The target is a STAS domain-containing protein from Alicyclobacillaceae.

Target sequence: MSLSVQVTQASPQSAVVKVEGEVDIFTVDHLLAAIEKCNAKTIVLNCEGLVFIDSTGIGLLLRKMVELKEQGINVTFDSVPEPIDAILDEMGIYEILDELNGR

Starting nanobody binder, numbered sequentially rather than by an antibody scheme: QVQLQESGGGLVQPGGSLRLSCAASGSDVRIILSGWYRQVPGKERELVATIFGEDDASFADSARGRFTISRGNAKNTVYLQMNNLKPEDTAVYYCWSLVSRGGISETWGQGTQVTVSS

Computed backbone of the complex, before any changes:
Amino acid sequence: MSLSVQVTQASPQSAVVKVEGEVDIFTVDHLLAAIEKCNAKTIVLNCEGLVFIDSTGIGLLLRKMVELKEQGINVTFDSVPEPIDAILDEMGIYEILDELNGR
Amino acid sequence: QVQLQESGGGLVQPGGSLRLSCAASGSDVRIILSGWYRQVPGKERELVATIFGEDDASFADSARGRFTISRGNAKNTVYLQMNNLKPEDTAVYYCWSLVSRGGISETWGQGTQVTVSS
Repeated sequence: MSLSVQVTQASPQSAVVKVEGEVDIFTVDHLLAAIEKCNAKTIVLNCEGLVFIDSTGIGLLLRKMVELKEQGINVTFDSVPEPIDAILDEMGIYEILDELNGR
Repeated sequence: QVQLQESGGGLVQPGGSLRLSCAASGSDVRIILSGWYRQVPGKERELVATIFGEDDASFADSARGRFTISRGNAKNTVYLQMNNLKPEDTAVYYCWSLVSRGGISETWGQGTQVTVSS
């Protein structure tokens, strides 16, 4: 039930959001708020410290990514730990992301 | 564009129940994630419940133990069953869905009023 989010401006048009802890219905709004405050066209979610994400957390994050894509802002995942990567793959999240990005 | 049609709101006494429905328009629509938000005038919209896929549900603390969320047999309808309703549940309830139909998009219903009073 805890989440830590840190935002770093990597360049004038890109930001990195470092995510540590758990993303679920109770914490996801904290992550979404941090993403919304980024002043960037490209936002990279550094997931190295992500230890848990459930279907509500990823679903609401996907919703935000759709909203931002319509505004010309791309959000991508980076450094996804193997256990999380397997969960996202089993849920079909990478296929949804491909569809969102026109692939 | 996929449209959501909400129904089931109304006036109910405290302790009563209501079942809200949310139906997605069109054929070949696939609902990825759906949820219910509610809004009391002058306040921000708050999340009540979500369902991912067919049966992966989550609830805000205010709804836990009293509400359930499910998908209908046709799989293009989402239900919110609200039991043991309290005056604090009075709000406009909005259905929301992330859908796939030749691309990924989100859509909202127009809202349905739930009023709990004696």

Nothing here comes from an experiment: all structures and binding effects are computed predictions.

## Round 1: F52L+A57T

Problem: In the binder's CDR2, Phe52 rests against target Ser55, Met91 and Ile93, while Ala57 makes no steady contact. Suppose we introduce F52L+A57T. What happens to binding?

Solution: It likely weakens, so the starting design remains the baseline. Leu52 keeps the same partners and Thr57 grazes Ser55, but hydrogen bonds from binder Asp56 and Gly103 disappear. Leucine may fill this site less well than a ring.

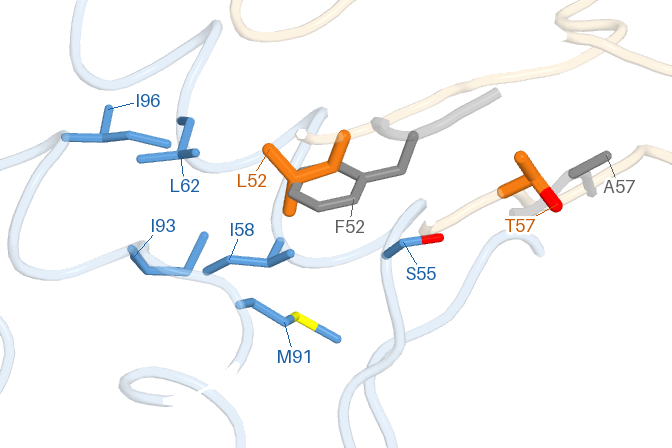
F52L+A57T near target Ser55, Met91 and Ile93, with old side chains gray, new ones orange and target residues blue. Here and below, any dashes link polar atoms that lie close in one sampled model; the text counts only contacts that most of the models share.

## Round 2: W96P+L98T

Problem: In CDR3, Trp96 lies against target Leu60 and Arg63, and Leu98 against target Leu62 and Val66. Our budget covers only improvements. Does W96P+L98T qualify?

Solution: It doesn't; predicted binding falls. No reliable complex emerges, so contacts cannot explain why. Both mutations remove hydrophobic surface, and proline may also distort the backbone.

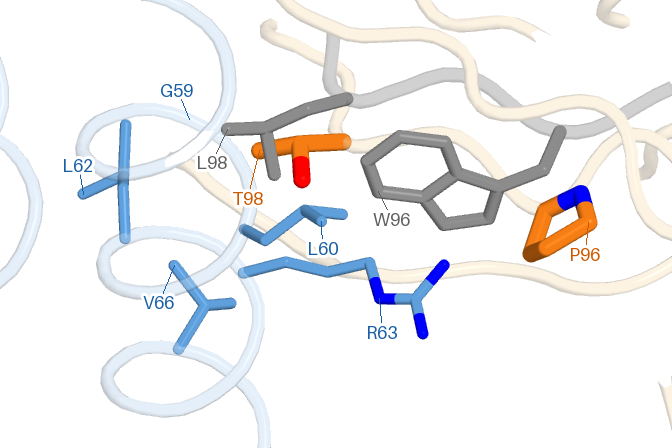
W96P+L98T beside target Leu60, Leu62, Arg63 and Val66.

## Round 3: L98F+G102S

Problem: Binder Leu98 meets target Leu62 and Val66, and Gly102 brushes target Glu99. What's the verdict on L98F+G102S?

Solution: Unfavorable: much weaker predicted binding, with no trustworthy structure to inspect. Phenylalanine might crowd the target helix, or the loop might need glycine's flexibility.

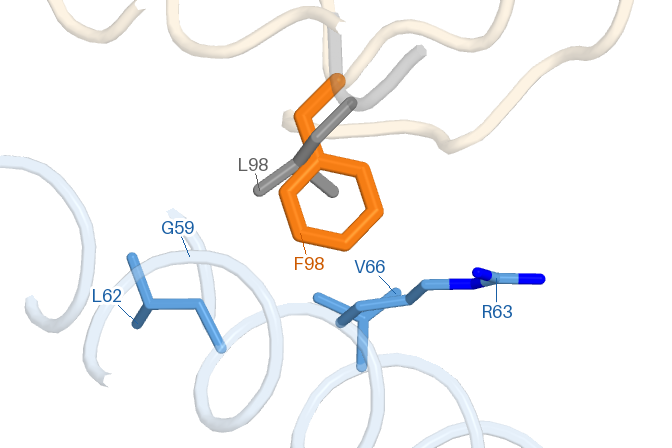
L98F beside target Gly59, Leu62, Arg63 and Val66.

## Round 4: F52K+G103S

Problem: Binder Phe52 covers target Ser55, Met91 and Ile93, while Gly103's backbone hydrogen-bonds to target Glu99. What would F52K+G103S do?

Solution: It would probably weaken binding greatly. The binder's placement becomes uncertain, but one plausible cost is putting lysine's charge against the greasy Met91 and Ile93.

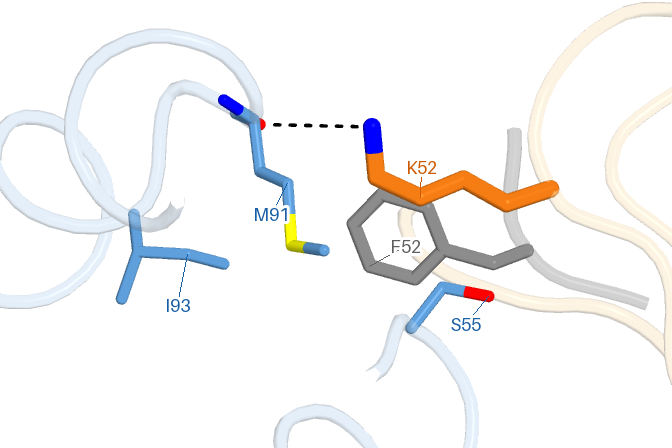
F52K with target Ser55, Met91 and Ile93.

## Round 5: F59Y+G103N

Problem: Phe59 in CDR2 skims target Ile25 and Phe26, and binder Gly103 has its backbone bond to target Glu99. Does F59Y+G103N earn a place in the budget?

Solution: No; predicted binding is about flat, and the baseline stays. Tyr59 skims only Ile25, and Asn103 trades the bond for a faint touch. That hydrogen bond appears dispensable.

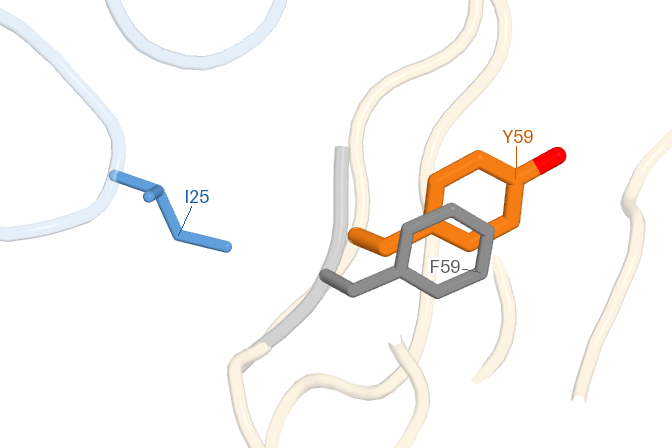
F59Y next to target Ile25.

## Round 6: L33F+E106Q

Problem: Leu33 in CDR1 sits on target Gly59. Glu106 in CDR3 forms a salt bridge with target Arg63 but also presses against target Glu67, a like charge. How does L33F+E106Q fare?

Solution: Very favorably: predicted binding is much stronger, and this becomes the baseline. Phe33 spreads across target Thr56, Gly59 and Leu60, while Gln106 gives up the salt bridge and settles on target Val66. Glycine leaves room on a helix that a ring could cover, and neutral glutamine probably relieves repulsion. Either mutation, or both, could drive the gain.

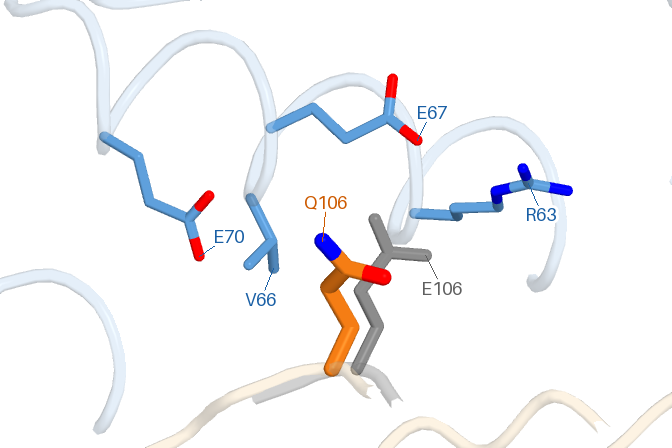
E106Q among target Arg63, Val66, Glu67 and Glu70.

## Round 7: F52I+G102R

Problem: Binder Phe52 now touches target Gly59 as well as Ser55, Met91 and Ile93, and Gly102 still brushes target Glu99. Suppose we make F52I+G102R. What follows?

Solution: Binding likely drops sharply. Ile52 retains only Ser55 and Met91, and Arg102 finds no steady partner. Binder Gly103 loses its hydrogen bond, and Ile104 leaves target Ile96. Poorer coverage and a disturbed CDR3 may both contribute.

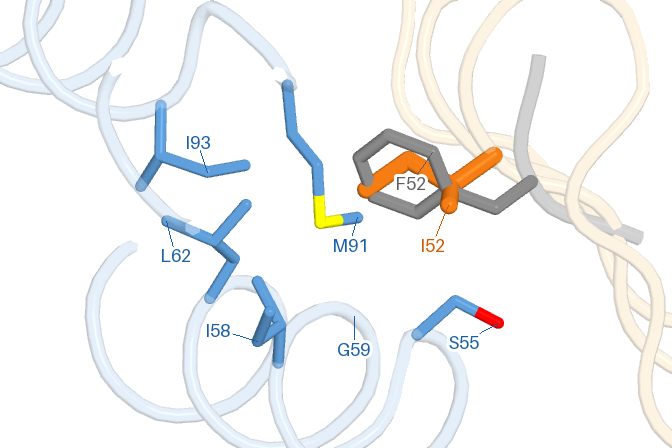
F52I facing target Ser55, Gly59, Met91 and Ile93.

## Round 8: I32N+F33I

Problem: In CDR1, Ile32 leans on target Ile96, and Phe33 spans target Thr56, Gly59 and Leu60. Is I32N+F33I worth paying for?

Solution: No; computed binding is far weaker. Asn32 still reaches Ile96, but Ile33 holds only Gly59, which binder Phe52 no longer covers. Losing the ring and setting a polar amide against isoleucine are both plausible costs.

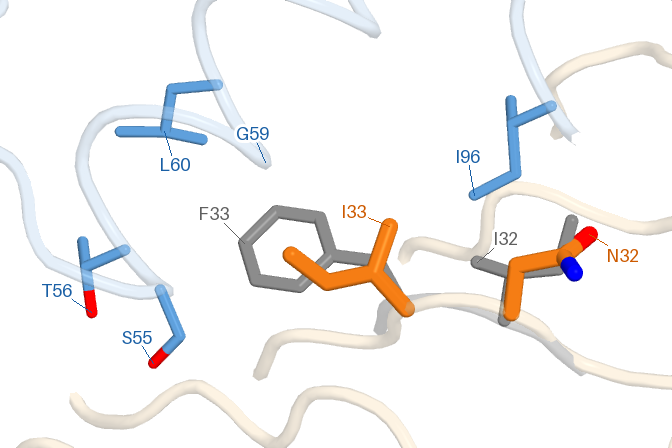
I32N+F33I near target Thr56, Gly59, Leu60 and Ile96.

## Round 9: I31L+S58G

Problem: Ile31 in CDR1 has no lasting target contact, while Ser58 in CDR2 hydrogen-bonds to target Thr56. What's the verdict on I31L+S58G?

Solution: Favorable: stronger predicted binding, so both mutations join the baseline. Leu31 stays unengaged, and Gly58 only grazes target Ile25 and Thr56. Yet framework residues Tyr37, Leu47 and Arg64 gain packing against target Arg63, Leu60 and Phe26, respectively. Removing serine's side chain may let the framework sit closer, though an indirect effect of Leu31 remains possible.

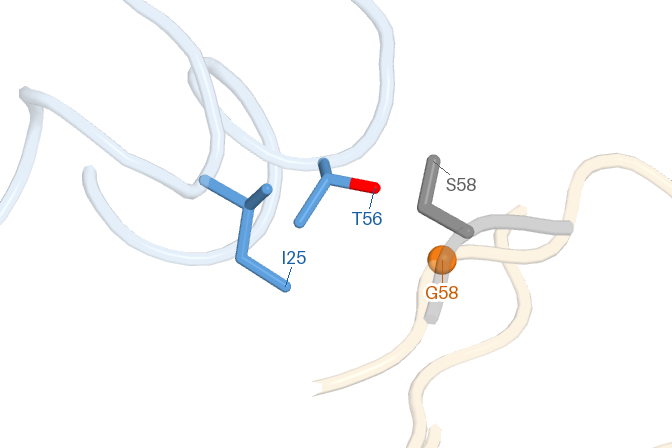
S58G beside target Ile25 and Thr56.

## Round 10: F59Y+S100N

Problem: Binder Phe59 lightly touches target Ile25, and Ser100 in CDR3 hydrogen-bonds to target Glu99. How would binding respond to F59Y+S100N?

Solution: Probably with little change, so the baseline stands. Tyr59 keeps the light touch, Asn100 merely brushes Glu99, and binder Gly103's bond goes too. These hydrogen bonds may add little because water can replace them.

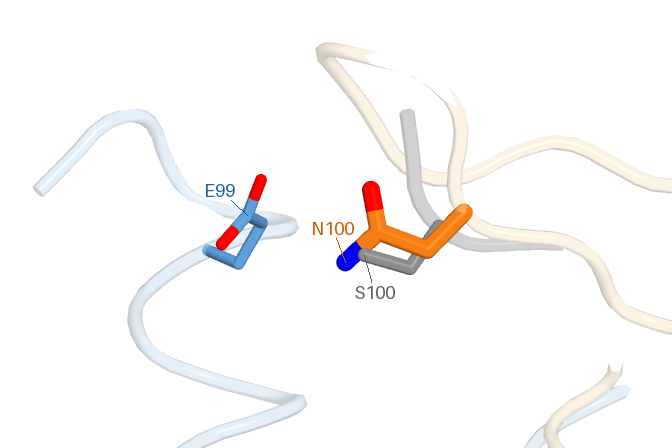
S100N next to target Glu99.

## Round 11: S100T+G103N

Problem: Binder Ser100 and Gly103 both hydrogen-bond to target Glu99. If we fund only gains, does S100T+G103N qualify?

Solution: It doesn't; modelled binding is essentially level. Thr100 retains a hydroxyl and its bond, while Asn103 again loses the backbone bond at no apparent cost.

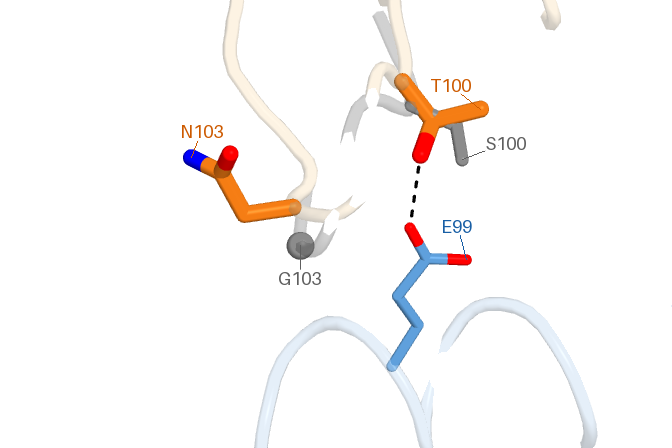
S100T+G103N around target Glu99.

## Round 12: D56N+L98E

Problem: Asp56 in CDR2 nestles against target Ser55 and hydrogen-bonds to it, while binder Leu98 meets target Leu62 and Val66. What's the call on D56N+L98E?

Solution: Unfavorable: far weaker predicted binding. Asn56 stays against Ser55 without the bond. Glu98 contacts target Leu62 and Arg63, bonding to the latter's backbone, but leaves Val66. Binder Arg30 gains a salt bridge to target Glu99, while framework Tyr37 and Leu47 lose their added packing. Burying a carboxylate on a hydrophobic patch may cost more than the new polar contacts repay, though D56N could share the blame.

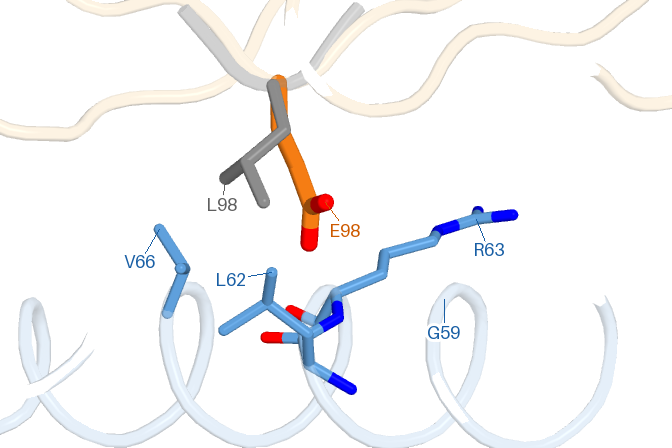
L98E against target Gly59, Leu62, Arg63 and Val66.

## Round 13: F52L+I104R

Problem: Binder Phe52 now contacts target Ser55, Gly59, Leu62, Met91 and Ile93. Ile104 in CDR3 lies along target Ile96, Glu99 and Leu100. Suppose we try F52L+I104R. What happens?

Solution: Binding likely becomes much weaker. Leu52 misses Gly59 and Leu62, and Arg104 leaves its patch to graze target Val66 and Glu70. The framework packing from round 9 vanishes, although binder Arg30 pairs with target Glu99 and binder Asp61 meets target Phe26. Lost hydrophobic contact is the probable cause.

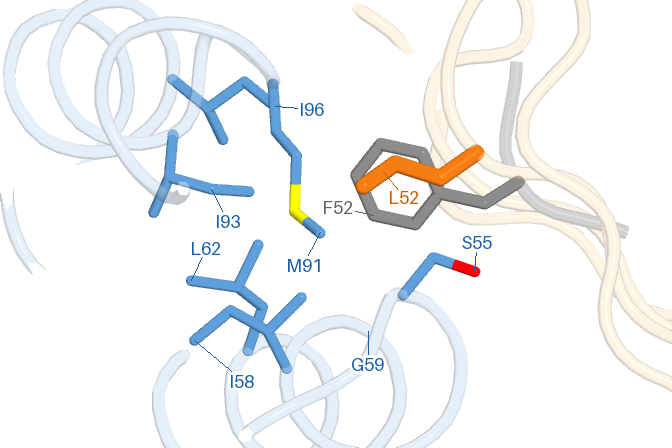
F52L among target Ser55, Gly59, Leu62, Met91 and Ile93.

## Round 14: F52W+L98A

Problem: Binder Phe52 and Leu98 share target Leu62, with the ring also covering the target's Met91 patch and the leucine reaching its Val66. Does F52W+L98A make the budget?

Solution: No; expected binding hardly moves, and the baseline holds. Trp52 keeps the old contacts and adds target Ile58 and Ile96, while Ala98 scarcely reaches Leu62. A gain at one position may offset a loss at the other, but neither mutation is tested alone.

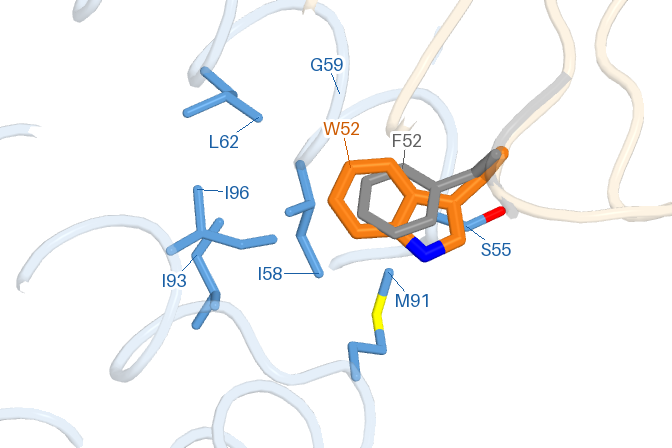
F52W with target Ile58, Leu62, Met91, Ile93 and Ile96.

## Round 15: R30H+S100R

Problem: Arg30 in CDR1 just reaches target Glu99, to which binder Ser100 hydrogen-bonds. What's the verdict on R30H+S100R?

Solution: Indifferent: no real predicted change, so neither is kept. His30 has no steady contact, while Arg100 lies against Glu99 in a salt bridge. Binder Gly103 loses its bond, and framework Arg64 leaves target Phe26. The bridge may be worth little, or those losses may cancel it.

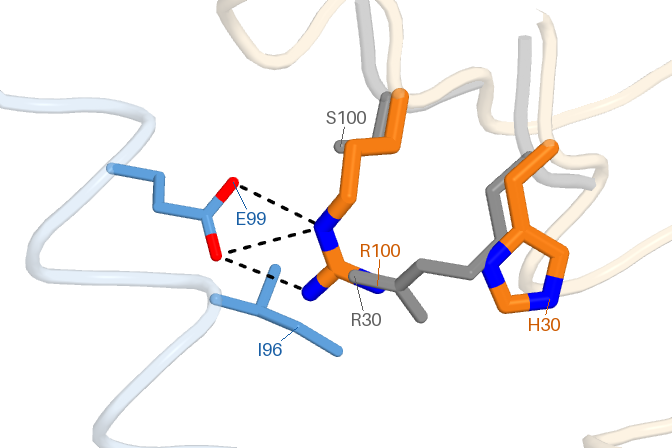
R30H+S100R near target Ile96 and Glu99.

## Round 16: G58A+G102P

Problem: Binder Gly58 skims target Ile25 and Thr56, and binder Gly102 skims target Glu99. What would G58A+G102P do to binding?

Solution: It would probably weaken it, so the baseline stays. Ala58 keeps the faint contacts, and Pro102 has no steady partner. Binder Phe33 and Asp61 gain packing on target Thr56 and Phe26, respectively, but binder Tyr37, Leu47 and Asp56 each lose some. Even a methyl group at 58 may hold the framework away, or proline may strain CDR3.

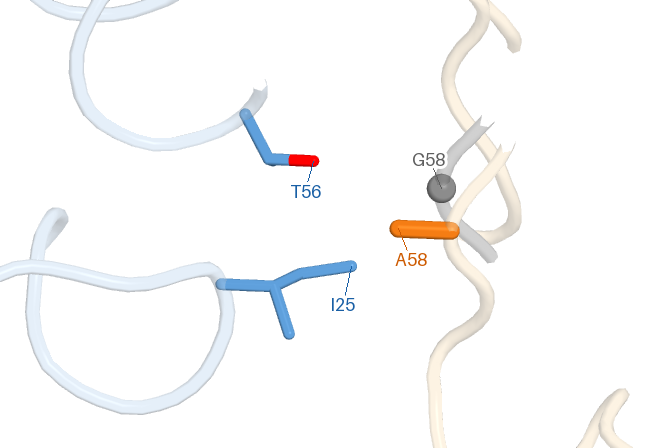
G58A beside target Ile25 and Thr56.

## What this target wants

The best design is the round 9 baseline, I31L+L33F+S58G+E106Q. It has a confidently modelled interface and is predicted to bind far better than the start.

Final sequence: QVQLQESGGGLVQPGGSLRLSCAASGSDVRLIFSGWYRQVPGKERELVATIFGEDDAGFADSARGRFTISRGNAKNTVYLQMNNLKPEDTAVYYCWSLVSRGGISQTWGQGTQVTVSS

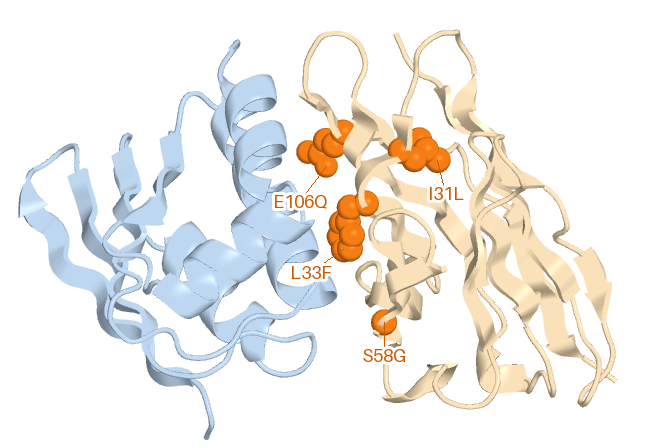
The final complex, with the target pale blue, the binder pale orange and the side chains changed by I31L+L33F+S58G+E106Q as orange spheres.

Because the mutations come in pairs, single-position lessons are inferences. The predictions favor hydrophobic coverage of the target's helices, led by aromatic rings at binder position 33, over target Gly59 and Leu60, and at 52, over target Leu62, Met91 and Ile93. Binder Ile32, Trp96, Leu98 and Ile104 complete that surface, although alanine at 98 is tolerated alongside Trp52.

They also favor neutral glutamine at binder position 106, and glycine at 58, which seems to let the framework close in. Swapping polar contacts around target Glu99 brings no predicted gain.

The binder changes to avoid are non-aromatic residues at 33 or 52, charges at 52, 98 or 104, and proline at 96. Gly102 is also best left alone, since every pair that replaces it is predicted to bind more weakly.